Q: What are the two sequences?

A: The target is a DUF3168 domain-containing protein, possibly just one domain of it: MVDPNVLADLLLAKLRSLPDIGARVYDGLVPERVPEAGGYIRPYIAFHAGLAADLPGERDLTGLVDVTVADWSPQTTVVGPDARICRIAAQQVTAALTNLPIGGGWLMPDPDAFRVTRPLPDTQATPARAYLPLQWRLITN

The starting design is a 79-residue minibinder: SIEEFIRFLSRDEDLQGFADMLQFIIENHDMTEEEKRELMDIMAERLRKAGGRSLSVNEFFQLTQQLQALIRRARRRRQ

Predicted complex (target, then binder):
Amino acid sequence: MVDPNVLADLLLAKLRSLPDIGARVYDGLVPERVPEAGGYIRPYIAFHAGLAADLPGERDLTGLVDVTVADWSPQTTVVGPDARICRIAAQQVTAALTNLPIGGGWLMPDPDAFRVTRPLPDTQATPARAYLPLQWRLITN
Amino acid sequence: SIEEFIRFLSRDEDLQGFADMLQFIIENHDMTEEEKRELMDIMAERLRKAGGRSLSVNEFFQLTQQLQALIRRARRRRQ
Repeated sequence: MVDPNVLADLLLAKLRSLPDIGARVYDGLVPERVPEAGGYIRPYIAFHAGLAADLPGERDLTGLVDVTVADWSPQTTVVGPDARICRIAAQQVTAALTNLPIGGGWLMPDPDAFRVTRPLPDTQATPARAYLPLQWRLITN
Repeated sequence: SIEEFIRFLSRDEDLQGFADMLQFIIENHDMTEEEKRELMDIMAERLRKAGGRSLSVNEFFQLTQQLQALIRRARRRRQ
């Protein structure tokens, strides 16, 4: 089993390699003030590394897993100054992470999580912004 | 009912994303009526605390932790 901290570091490195938005990837703690241009926030990613969790039932049902494998399910929340830019940035992140080889497996959108299909507003922040949380799951053999 | 709650949320453009999210959950996870009520109560409480309009990124992350715990419990019940 790969150390969840190593997995988190690998995923952070991949996110930080992305053009433009990679300069603004925050591991858990987002600064009170994020970079702005012309009164609009610059797009950023709030990264929440998952902790090890119980194995999903389907892995137990296959009988092919000979150890308790942690179900690593990180969240990458893409934030933009408005819904359109947020969607564009989220598509970039989705393209980069879907099928990403990592830790002896690969990432996929988490089929067993909730799904957010449109950017959500954060009208209480200054400046206002929109965000799109993306859920991931590590798939292993 | 959660269906009435989803319709209520759908009336507000800013809350449509939450309505869509709740609809996805009830369509893709086999939930009892009690679990659906818990789902509604979690969302309603989070929105009430946020003033009924939007959730910040941090508030939404906290919501996702509650939702994932509920979804995980519903999956274990089926096993």

Q: Where does the binder sit?

A: Its second and fourth helices cover the target's F114, V116, L120, Y131 and P133, while a binder loop meets target residues 121 to 124. All structures and outcomes here are computed by a prediction model, with nothing measured. Each mutant of the binder is compared with the current lead, initially the starting design.

Q: What happens with D to Y at position 20 and F to L at position 60?

A: Predicted affinity falls. In helix 2, tyrosine replaces a salt bridge to target R118 with a hydrogen bond and packing. In helix 4, the smaller leucine still reaches target Y131 and P133 but loses F114, V116 and L120. Either loss could be responsible.

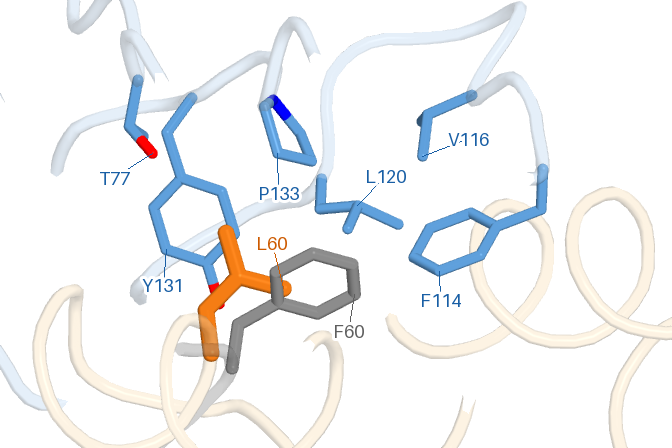
F to L at position 60, old side chain gray and new orange, with target F114, V116, L120, Y131 and P133 in blue. Throughout, dashed lines are the polar contacts of just the one model drawn; some don't hold up in repeat predictions, and the text doesn't count them.

Q: D to Q at position 20, with L to I at position 55?

A: Predicted affinity holds steady, and the current lead stays. Glutamine trades the salt bridge for a hydrogen bond to target T117, suggesting the charge is dispensable. Loop position 55 bonds to target Y131 through its backbone, as before.

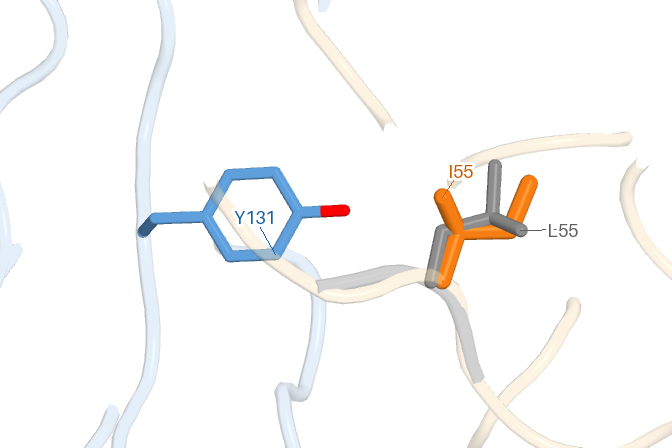
L to I at position 55, beside target Y131.

Q: M to D at position 21?

A: The predicted effect is strongly negative. Methionine in helix 2 rests on target F114 and V116. Aspartate gains backbone hydrogen bonds and a salt bridge with target R115, but binder D20 and F24 lose contacts. Putting a charge against this hydrophobic patch probably costs more than the new bonds repay.

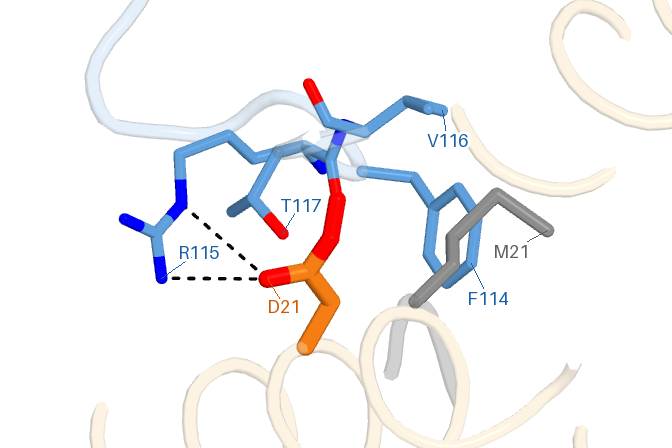
M to D at position 21, with target F114, R115 and V116.

Q: D to W at position 20, plus L to T at position 55?

A: This mutant is far inferior by the score. Tryptophan loses the salt bridge and only grazes target T117. Threonine keeps the backbone bond to target Y131, but binder A50 loses its bond to target Q124, and binder F60 leaves target F114. The two mutations' effects cannot be separated.

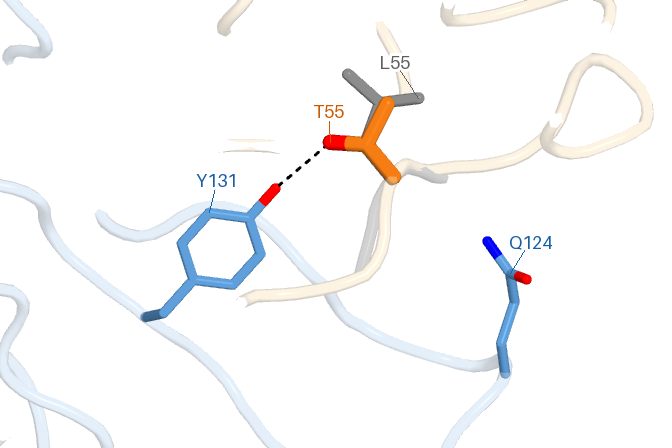
L to T at position 55, near target Q124 and Y131.

Q: T to S at position 64?

A: Predicted affinity rises, and this becomes the current lead. Both residues, in helix 4, hydrogen-bond to target Q75 and touch F114, so the contacts do not explain the gain. Shedding threonine's branching methyl may ease the fit.

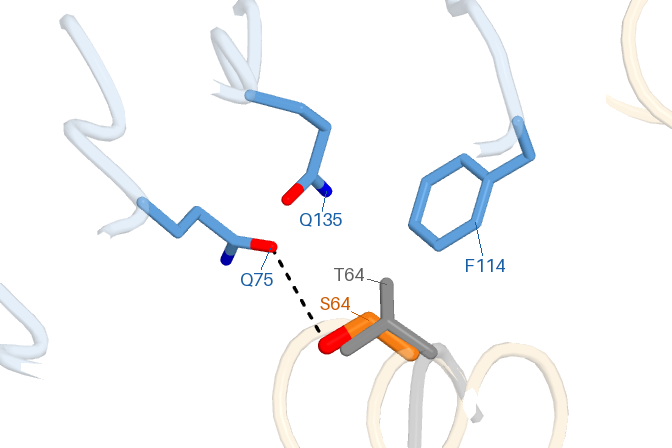
T to S at position 64, with target Q75, F114 and Q135.

Q: F to P at position 18 and F to Q at position 61?

A: Predicted affinity falls sharply. Glutamine stays against target H48 and adds hydrogen bonds to Q75 and T77. Proline, however, gives up phenylalanine's contact with target L120, and nearby binder D14, Q16 and D20 lose their partners. Proline may distort helix 2, though it is not tested alone.

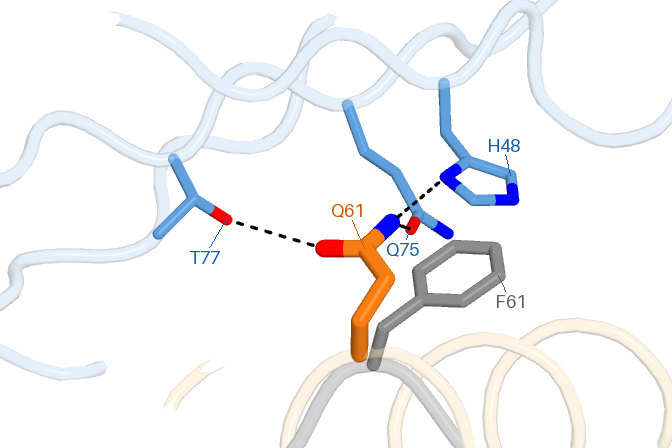
F to Q at position 61, with target H48, Q75 and T77.

Q: E to D at position 13, with I to Y at position 71?

A: The predicted effect is negative. Neither acid at position 13 makes steady target contact. In helix 4, tyrosine keeps isoleucine's contact with target F114, bonds to its backbone and also reaches A113. Those additions do not explain the decline; the ring's bulk or aspartate's weaker helix preference might.

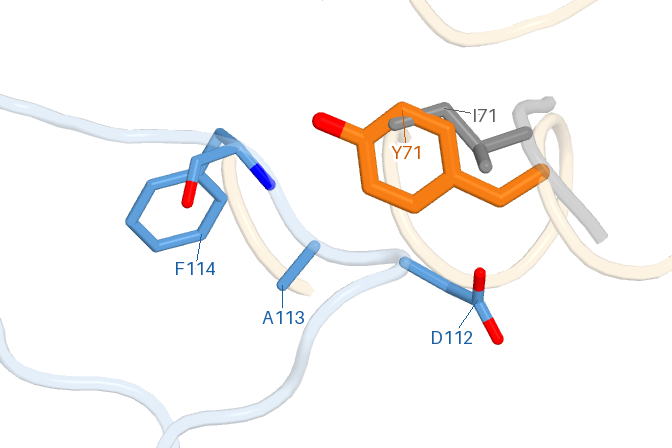
I to Y at position 71, beside target D112, A113 and F114.

Q: D to Q at position 20, with S to M at position 54?

A: By the score, it is much inferior. Glutamine drops the salt bridge to target R118, and methionine loses the loop serine's hydrogen bonds to the backbone and side chain of target T123. Since Q20 is tolerated in another pairing, losing serine's hydroxyl is the likelier cause.

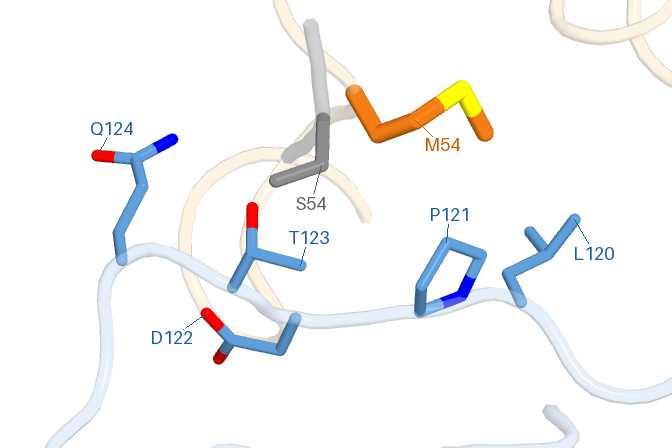
S to M at position 54, along target P121 to Q124.

Q: A to I at position 50?

A: Predicted affinity falls. Alanine, in helix 3, bonds to target Q124 through its backbone, whereas isoleucine makes no lasting contact. Binder D14 also leaves target P121. A bulkier residue may shift the backbone here.

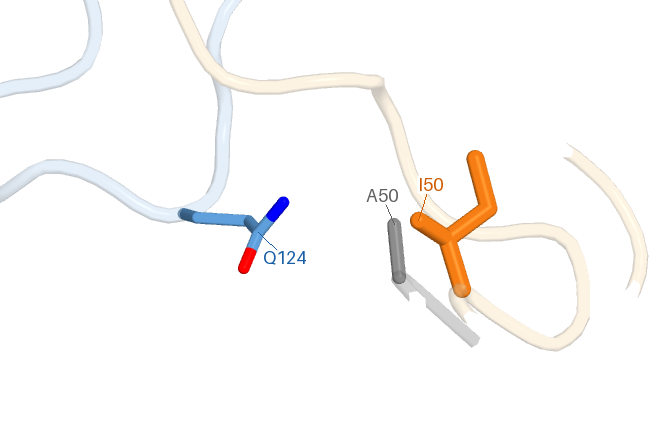
A to I at position 50, near target Q124.

Q: R to K at position 76?

A: The predicted effect is neutral, so it is not kept. Both are positively charged, and neither engages the target steadily from this spot late in helix 4.

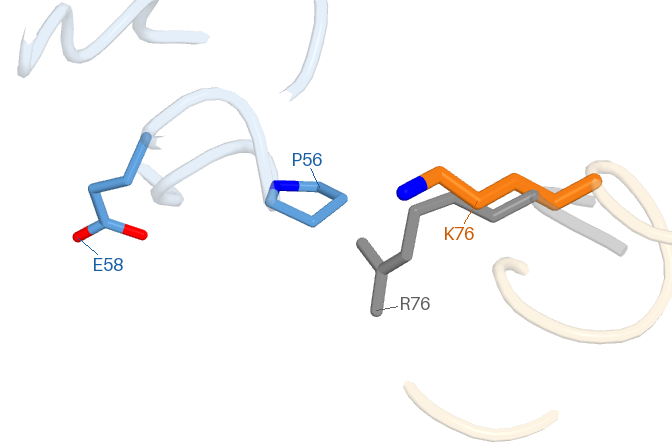
R to K at position 76, with target P56 and E58.

Q: L to M at position 55?

A: It is level with the current lead by the score and is left behind. The backbone bond to target Y131 persists, although binder S54 loses its bond to target Q124. As with isoleucine, another nonpolar side chain seems acceptable.

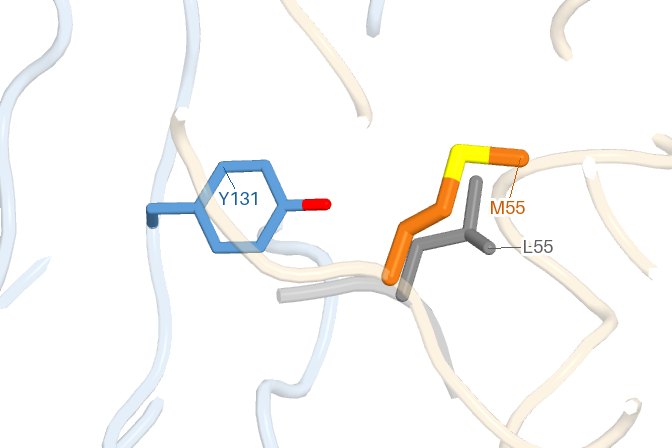
L to M at position 55, next to target Y131.

Q: S to Q at position 54 and I to W at position 71?

A: Predicted affinity falls. Glutamine preserves the bonds to target T123 but loses the one to Q124. Tryptophan spreads across target D112, A113 and F114, while binder L67 and Q68 come off F114. The large ring may displace its neighbors, but either mutation could contribute.

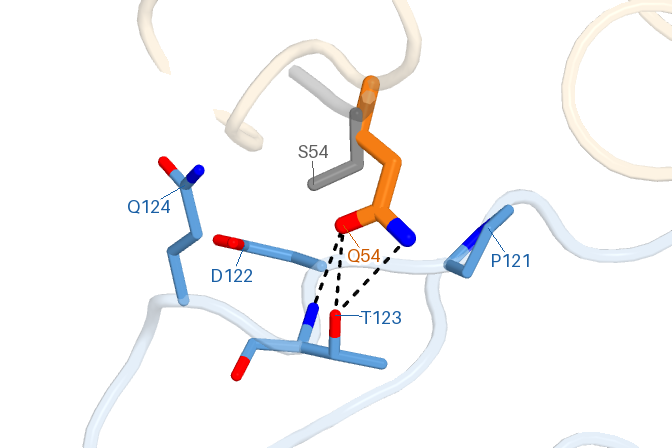
S to Q at position 54, with target P121 to Q124.

Q: M to Y at position 21?

A: The mutant is inferior by the score. Tyrosine touches target F114 but no longer V116. Binder I25 and L67 lose target F114, and binder F60 loses target V116. Flexible, nonpolar methionine apparently fits this cluster better than either a rigid ring or an acid.

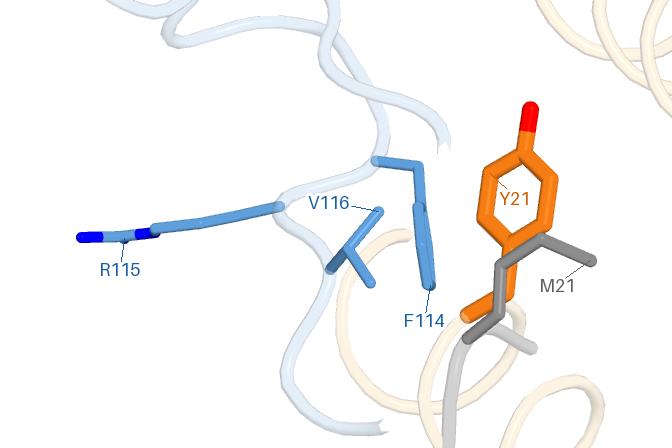
M to Y at position 21, with target F114, R115 and V116.

Q: E to Q at position 59, with Q to M at position 68?

A: The predicted effect is positive, and both mutations in helix 4 join S64 in the current lead. Glutamine 59 hydrogen-bonds to target Q124, which glutamate only brushes. Methionine gives up a hydrogen bond to target Q135 and lies against A113 as well as F114, plausibly extending the hydrophobic cluster. Neither can be credited alone.

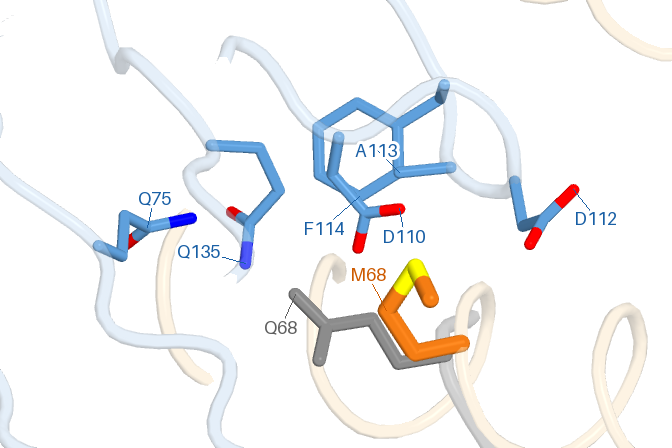
Q to M at position 68, with target A113, F114 and Q135.

Q: L to E at position 67?

A: Predicted affinity is essentially unchanged, and the current lead stands. Leucine in helix 4 touches target F114, while glutamate has no steady partner, so that contact looks expendable. Binder S54 also swaps its bonds to target T123 for one to the P121 backbone.

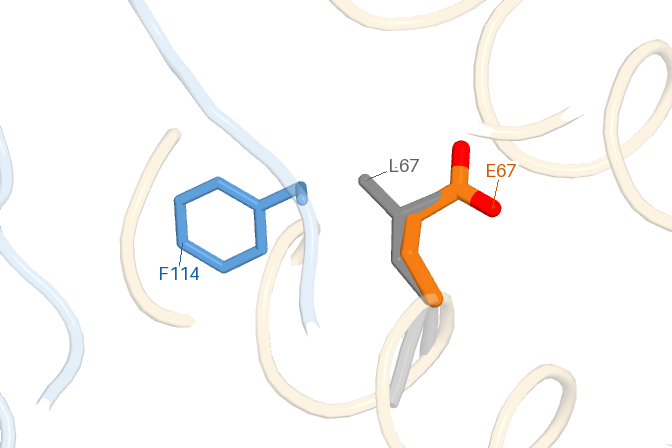
L to E at position 67, near target F114.

Q: A to L at position 50 and L to H at position 55?

A: Predicted affinity falls steeply. Leucine loses alanine's faint contact with target Q124, histidine loses the backbone bond to target Y131, and binder S54 loses bonds to target T123 and Q124. The loop probably shifts out of place, through either mutation or both.

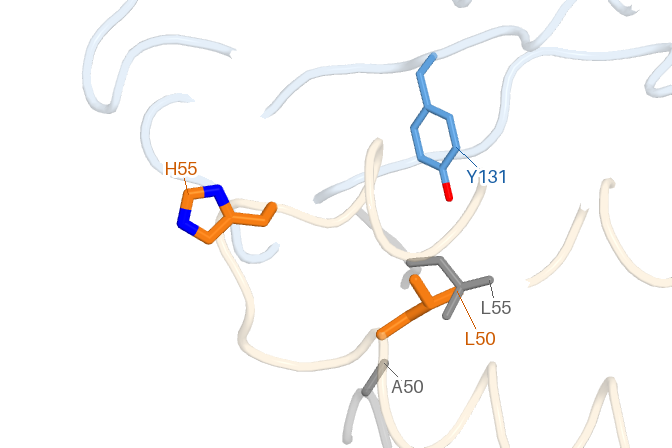
L to H at position 55 and A to L at position 50, with target Y131 and the old binder overlaid on the new pose.

Q: I to M at position 71?

A: The score shows a near tie, so isoleucine stays. Methionine settles against target A113 and F114, which isoleucine only skims in the current lead, but binder L67 loses target F114. The changes may cancel out.

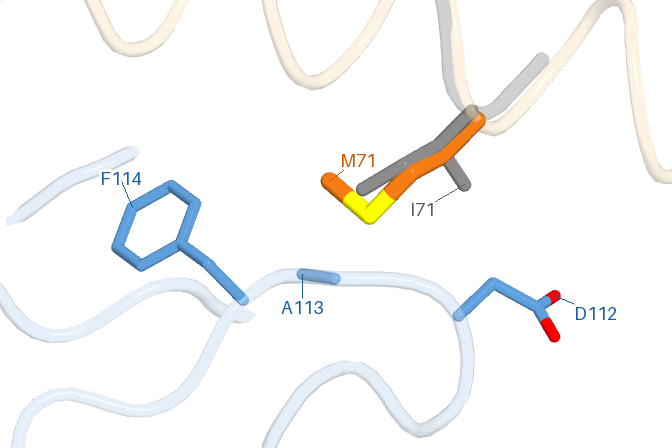
I to M at position 71, with target D112, A113 and F114.

Q: Which design comes out best overall?

A: The one with E to Q at position 59, T to S at position 64 and Q to M at position 68. It is far superior to the start by the score, and its interface is predicted with confidence: SIEEFIRFLSRDEDLQGFADMLQFIIENHDMTEEEKRELMDIMAERLRKAGGRSLSVNQFFQLSQQLMALIRRARRRRQ

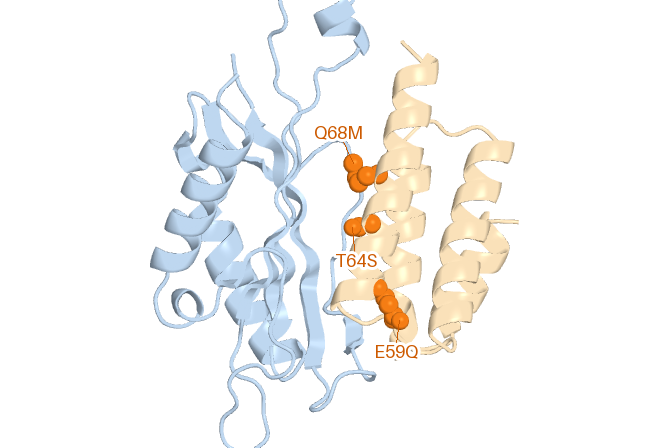
The final complex, target pale blue and binder pale orange, with side chains that differ from the start as orange spheres.

Q: What does this target want from a binder?

A: The predictions favor a hydrophobic cluster around target F114, V116 and L120, supplied by binder F18, M21, F24, I25 and F60. Flexible methionine at position 21 has the most direct support. They also favor a small hydroxyl at position 64 facing target Q75, and Q59 together with M68. Around the binder loop, they favor small A50, S54 and a nonpolar residue at 55, which meet target residues 121 to 124 and Y131.

Binder positions 67 and 76 tolerate the changes tried, and the salt bridge from binder D20 appears optional. Avoid an acid or a ring at 21 and bulk at 50. On weaker evidence from paired mutations, also avoid proline at 18, leucine at 60, longer side chains at 54, polar ones at 55, and aromatics at 20 or 71.